The target is dephospho-CoA kinase from Falseniella ignava.

Target sequence: MYVVAITGGIATGKSTVTRFILELGYPVIDLDYVARQVVEVGQPCWQAIVDRFGTDILQQDQTLNRKKMGEIVFNDSDALEQLNQIMHPAIYQATLQQLAYYREEAEPLCFIDIPLLFETEENYPYDESWLIYVPENIQLERLMARDHLSKEEALQRMKQQQSIEWKKTVADRIIYNDGSFSQTYQQVRNELERIGKLITL

Starting nanobody, numbered sequentially rather than by an antibody scheme: QVQLVESGGGLVRPGGSLRLSCAASGSISDFNRMGWYRQAPGKQRELVARINSVGSTTYADSVKGRFTISRDNAKNAVYLQMNSLKPEDTAVYYCNAQNLRTGPSNYWGQGTQVTVSS

In silico complex, binder last:
């Protein structure tokens, strides 16, 4: 099975590409969704989080209060690191299990949506990477408009990731998302055609 | 849990036509891939036809030009028009739906019998 890692930066519109890939009928392992699955009530990650942070971070239905967890880790870097040390291995193992499932189903092509691909220490198995790219000035404009941020606030959020321009130098393929949807979709179709020829030979 | 219910099977003579329907208990807009599989007695289940969210289709070689898959998201239904039926098309036909974002979200109907006999 051929595996493509998709990544981007804040406000680059990566979901436009992943939604189109799903509509075309290719599997996408969404690490944000995997992260929610591994903390479902009664899962080992859920229990480890409750053991570390207490039951005050639970809602009445025993699910995690994501707002409360966000507030705790926003103000406490040690708490954030402990949460990540619980979460990252579980997300990694769940991702490997979903890859194995798609291999057993004889899928020719699978995508992993990894928002922080070049920032993570986890060694996800993939054959090529795609960066969903817009120039930094467009990234800044879109983030300010989307989240109603000042320029200074938006720049501070962008600094929490590697720059999009650096990511452009290390990714295997670049999908430009600074034009129309149809222009972005055509680039995706071109890459899928290339991969299709690659894996049939 | 989404339930898939097939209908439209039956007995037909060679060269005849049938239209299979698959009704979903909920919205099919979240299913990135839907299709029809068939299983004849003593054989493995095989792909017949598949359709994605944008209407692109894939057919088994044995049914190309005779069968047509279609999808109606407004009616939460998938259809298989089967023309020029042959005795070799005799099988139980299963509807299938997949959500390809969530991993092993793979739903099957209970099947409908198609018998092609003179």

All structures and binding outcomes here are computed, not measured.

Round 1 makes R33K in the binder's CDR1. The starting design has no reliable pose, so Arg33 has no assignable contacts. After R33K, the binder is predicted to hold the target more loosely than the start does. It still cannot be placed, leaving the loss unexplained. Arg33 stays.

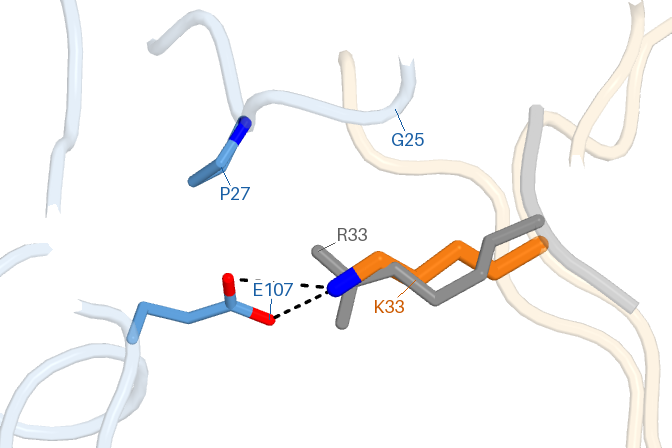
R33K with target Gly25, Pro27 and Glu107, showing the old side chain in gray, the new in orange and target residues in blue. Dashes in these pictures mark polar contacts in a single prediction; the text follows the consensus of the predictions, so the two can differ.

Round 2 tries P104A in CDR3, where the proline's partners are likewise unknown. All told, the variant is predicted to bind more weakly. No dependable pose emerges to say why, and the start remains the running best.

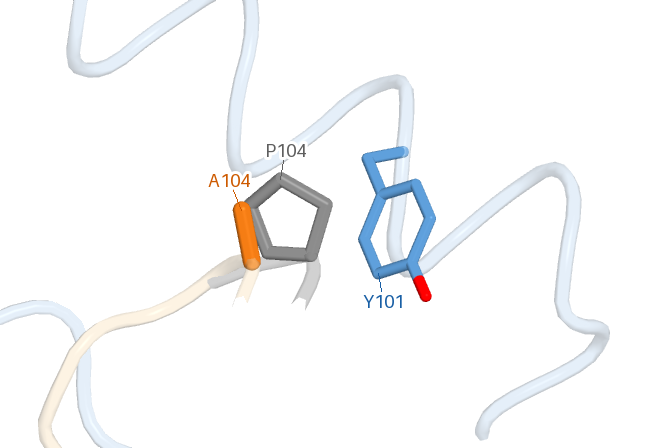
P104A with target Tyr101.

Round 3 pairs S53K in CDR2 with G103P in CDR3, neither old residue having known contacts. If both were made, predicted binding would improve. A definite pose now appears: Lys53 lies against target Glu23, their backbones hydrogen-bonded, and Pro103 rests on target Tyr33. Proline may stiffen the loop and lysine may suit its acidic neighbor, but neither can be credited alone. Both carry forward.

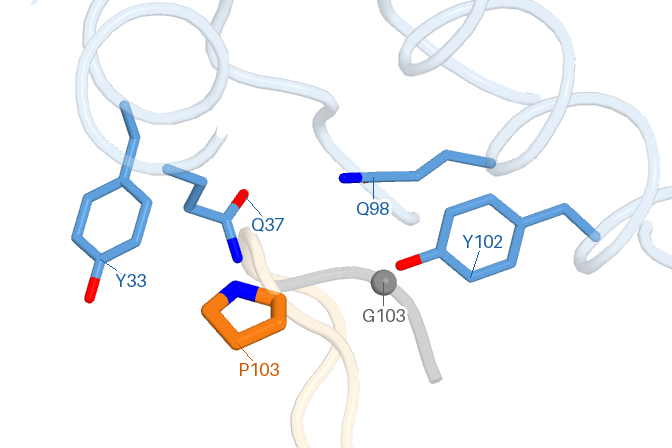
G103P with target Tyr33, Gln37, Gln98 and Tyr102.

Round 4 combines R33W and P103Y. Binder Arg33 forms a salt bridge with target Glu107, touches target Gly25 and hydrogen-bonds to its backbone, while Pro103 meets target Tyr33. After these changes, the modelled hold is looser than the running best's. The pose becomes uncertain. Losing the charge, the proline's rigidity or both could be responsible, and neither change is kept.

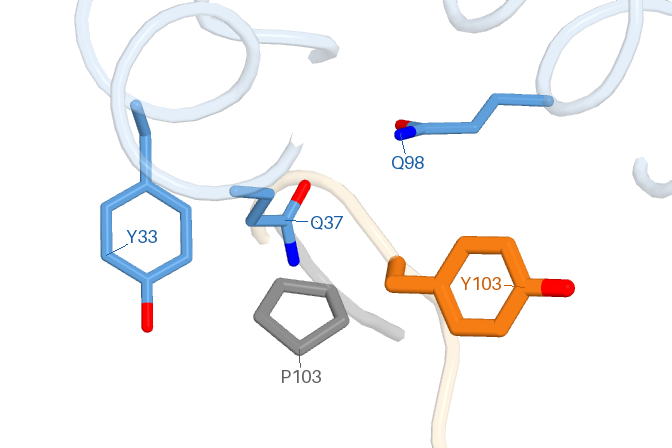
P103Y with target Tyr33, Gln37 and Gln98.

Round 5 makes V54S in CDR2, where valine sits against target Glu23 and Leu24. Overall, the variant is expected to bind about as well as the running best. Ser54 keeps both contacts and adds hydrogen bonding to the Glu23 backbone, and binder Asn52 now touches target Gly25. The cost of stripping water from polar groups may offset these gains. Val54 stays.

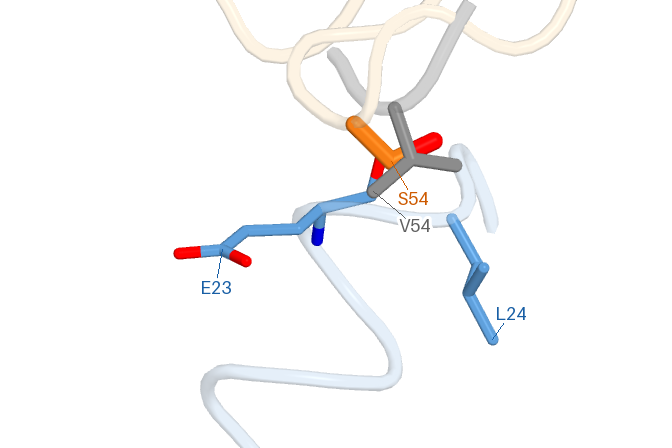
V54S with target Glu23 and Leu24.

Round 6 tests N52L in CDR2. Asn52 leans on target Leu24 and hydrogen-bonds to its backbone. If N52L were made, binding would be expected to suffer. The variant has no settled pose, plausibly because leucine, though similar in size, cannot make the side-chain hydrogen bond. The change is dropped.

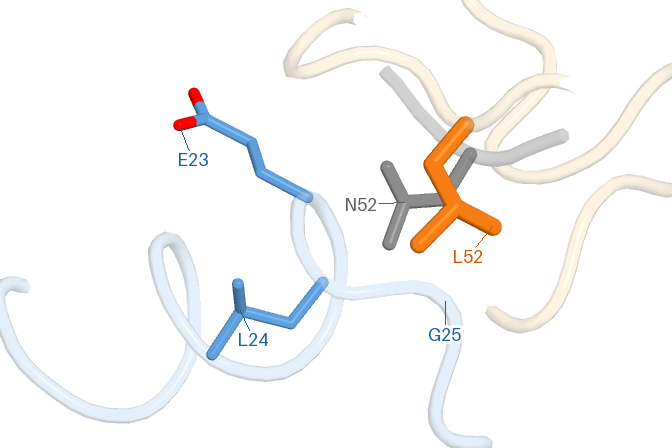
N52L with target Glu23, Leu24 and Gly25.

Round 7 makes T102P in CDR3. Thr102 hydrogen-bonds to the target backbone at Val28 and Asp30 and contacts target Tyr33. After T102P, the binder is predicted to hold on far more loosely than the running best. It can no longer be placed reliably. Proline lacks both a hydroxyl and a backbone NH, and a third consecutive proline may distort the loop. Thr102 stays.

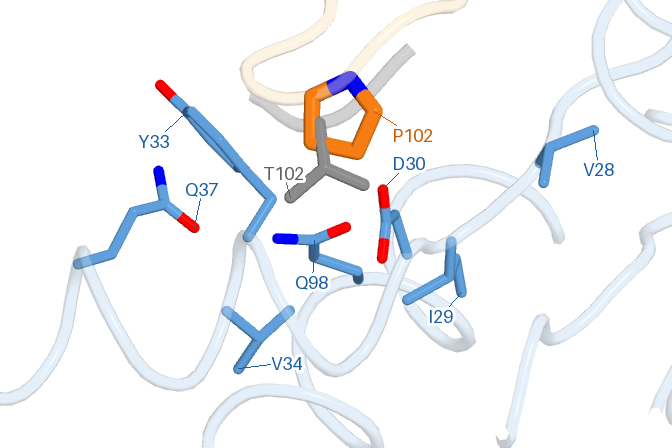
T102P with target Val28, Ile29, Asp30, Tyr33, Val34, Gln37 and Gln98.

Round 8 tries L100Y in CDR3. Leu100 lies across target Gly25, Tyr26 and Pro27, and its backbone hydrogen-bonds to the target's Val28 backbone and Tyr102. All told, the variant's computed binding is far weaker. No clear pose survives. The larger ring may not fit where the two backbones come together, and leucine is retained.

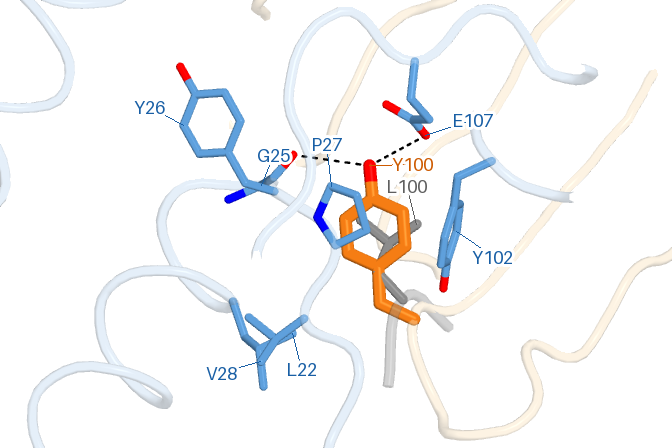
L100Y with target Leu22, Gly25, Tyr26, Pro27, Val28, Tyr102 and Glu107.

Round 9 makes Q98N in CDR3, where the binder's Gln98 only grazes target Glu105 and Glu107. With this change, binding is predicted to improve. Asn98 just brushes target Tyr101, while binder Asn106 gains a hydrogen bond to that tyrosine and binder Asn32 loses one to the backbone of target Leu22. The benefit may be indirect, with the shorter side chain letting CDR3 settle differently. Q98N joins the running best.

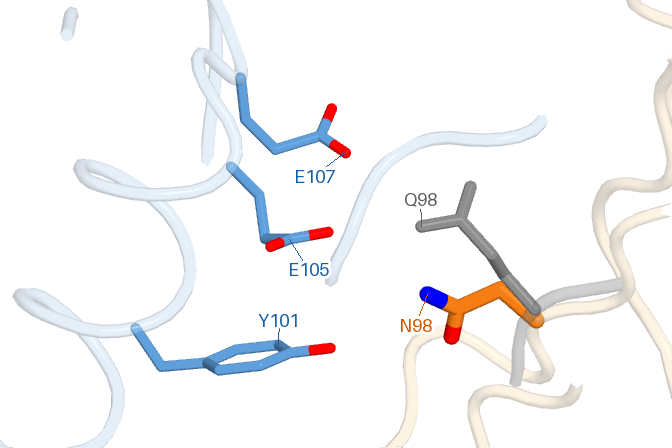
Q98N with target Tyr101, Glu105 and Glu107.

Round 10 tests N52H, with Asn52 still touching target Leu24 and bonded to its backbone. After N52H, the predicted grip is far looser than the running best's. The pose is unresolved. Since leucine also fares poorly, the site seems to need both the compact shape and the hydrogen-bond geometry of asparagine, which stays.

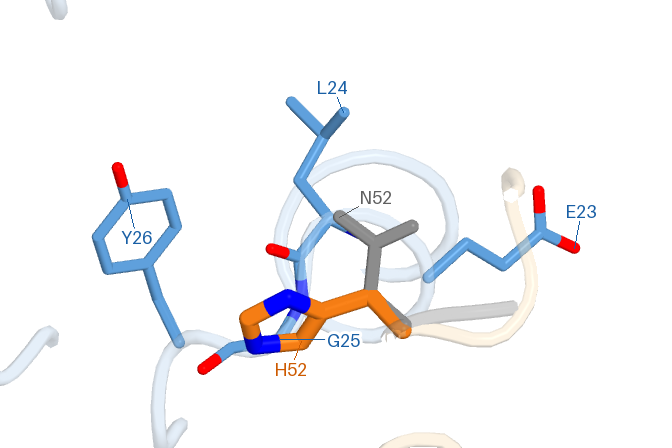
N52H laid onto the earlier design's pose, with target Glu23, Leu24, Gly25 and Tyr26.

Round 11 makes P104S, replacing a proline that rests against target Tyr101 and Tyr102. Altogether, the variant is predicted to bind far more strongly. Ser104 makes no lasting contact, but binder Pro103 now presses on target Gln98 and Tyr101. The binder's Arg101 backbone loses its hydrogen bond to target Tyr102, and binder Thr102 loses those to target Val28 and Asp30.

The loop may be reseating, though these contacts do not account for so large a gain. Alanine here was unfavorable in the starting design, so the effect may depend on serine itself or on the intervening changes. P104S carries forward.

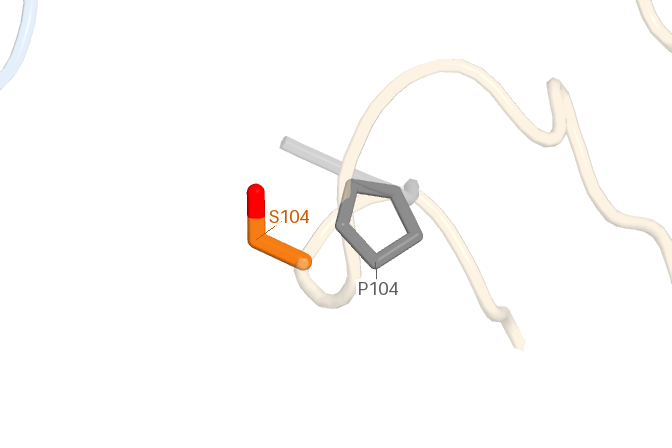
P104S with the old binder laid onto the new pose, and no target residue near enough to draw.

Round 12 tries N99I in CDR3, where Asn99 makes only glancing contact with target Leu22. If N99I were made, predicted binding would be compromised. Ile99 touches Leu22 just as lightly, so the contacts offer no explanation. Asn99 stays.

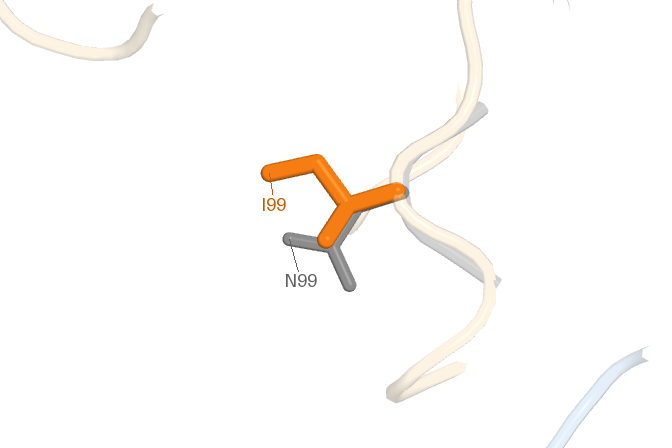
N99I, with no target residue close enough to show.

Round 13 makes L100I. Leu100 still covers target Gly25, Tyr26 and Pro27 and pairs its backbone with that of target Val28. After L100I, the binder is expected to hold far more loosely than the running best. No trustworthy pose remains. Isoleucine is the same size but branches nearer the backbone, so together with the tyrosine result this suggests a need for leucine's particular shape. Leu100 stays.

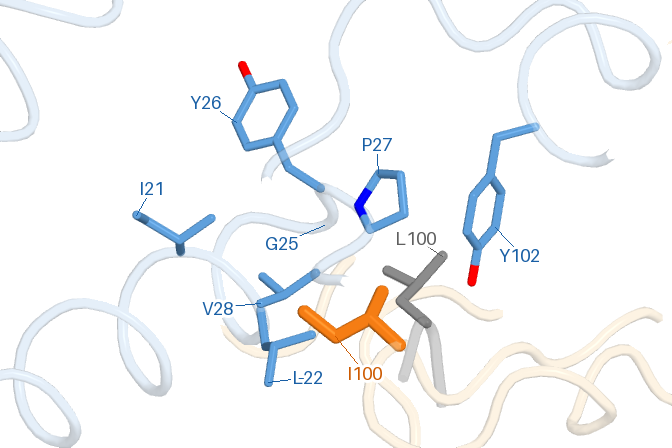
L100I laid onto the earlier design's pose, with target Ile21, Leu22, Gly25 through Val28, and Tyr102.

Round 14 tests R33Y. Binder Arg33 holds its salt bridge to target Glu107 and its hydrogen bond to the target's Gly25 backbone. All told, the variant's modelled binding is far weaker, and its placement is uncertain. Tyrosine cannot form the salt bridge, and lysine was unfavorable at the start despite its charge, so arginine's reach and guanidinium group probably matter too. Arg33 is kept.

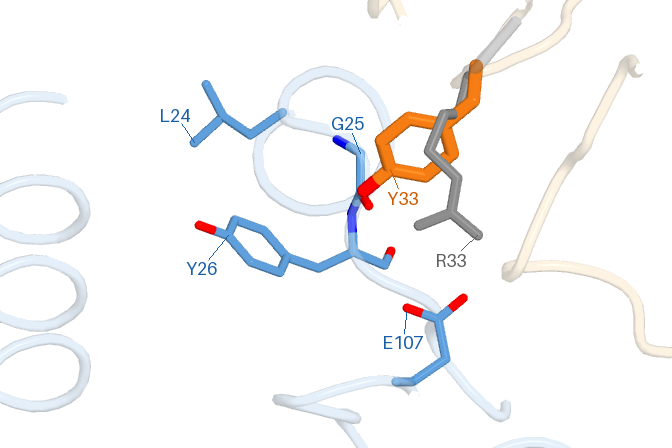
R33Y laid onto the earlier design's pose, with target Leu24, Gly25, Tyr26 and Glu107.

Round 15 makes S56E in CDR2, where serine has no consistent target partner. If S56E were made, binding would be expected to improve. Glu56 forms a salt bridge with target Arg189, and binder Arg33 again nestles against target Gly25. The longer, acidic side chain likely reaches a charge that serine could not. S56E is adopted.

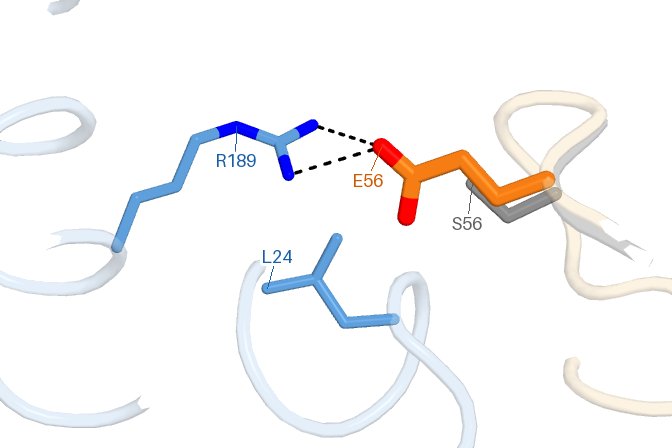
S56E with target Leu24 and Arg189.

Round 16 tries V54A. By now Val54 only skims target Glu23, Leu24 and Arg189. After V54A, the computed hold is looser than the running best's. Ala54 makes a backbone hydrogen bond with target Glu23, which does not explain the drop. Trimming valine may carry a cost that serine's hydroxyl could repay and alanine cannot, although the two were tried in different backgrounds. Val54 stays.

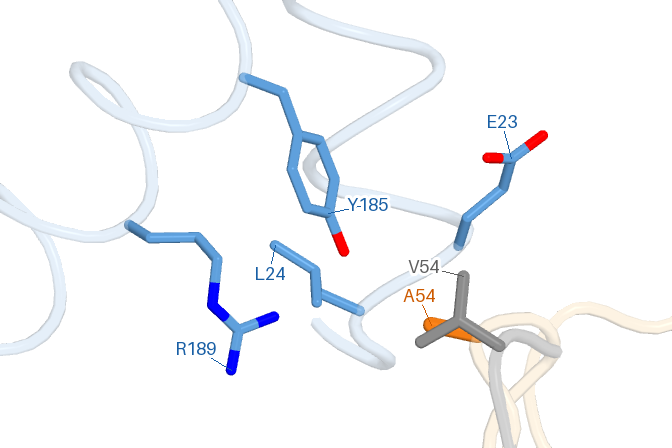
V54A with target Glu23, Leu24, Tyr185 and Arg189.

The best design overall comes from round 15 and carries S53K, S56E, Q98N, G103P and P104S. It is predicted to bind far better than the start, with a confidently modelled interface.

Final sequence: QVQLVESGGGLVRPGGSLRLSCAASGSISDFNRMGWYRQAPGKQRELVARINKVGETTYADSVKGRFTISRDNAKNAVYLQMNSLKPEDTAVYYCNANNLRTPSSNYWGQGTQVTVSS

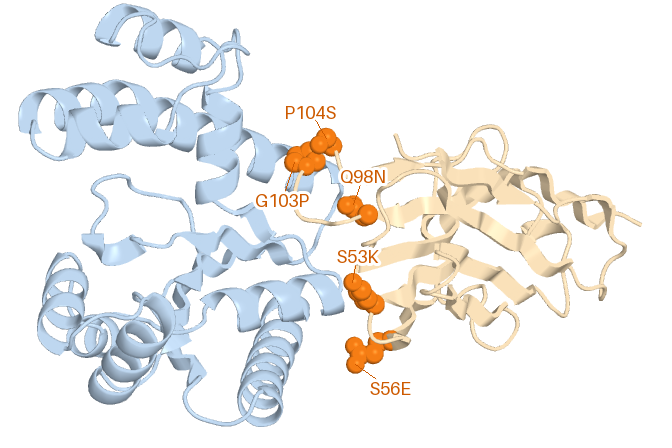
The final complex, with the target in pale blue, the binder in pale orange and side chains that differ from the start as orange spheres.

The predictions favor a binder that follows the target's Leu22 to Val28 stretch and hydrogen-bonds to its backbone. Three binder side chains appear central: leucine at 100 over target Gly25 to Pro27, asparagine at 52 against target Leu24, and arginine at 33 linking target Gly25 and Glu107. Binder Lys53 adds a backbone bond to target Glu23, binder Asn32 and Arg101 cover target Leu22, and an acidic residue at 56 pairs with target Arg189.

In CDR3, they favor Thr102 against target Tyr33, Pro103 against target Gln98 and Tyr101, and Asn106 bonded to that same Tyr101. Small polar residues are preferred at binder positions 98, 99 and 104, despite little direct contact, and position 54 accepts valine or serine. The changes to avoid are lysine or aromatics at 33, leucine or histidine at 52, alanine at 54, isoleucine at 99, a ring or branching near the backbone at 100, and proline at 102.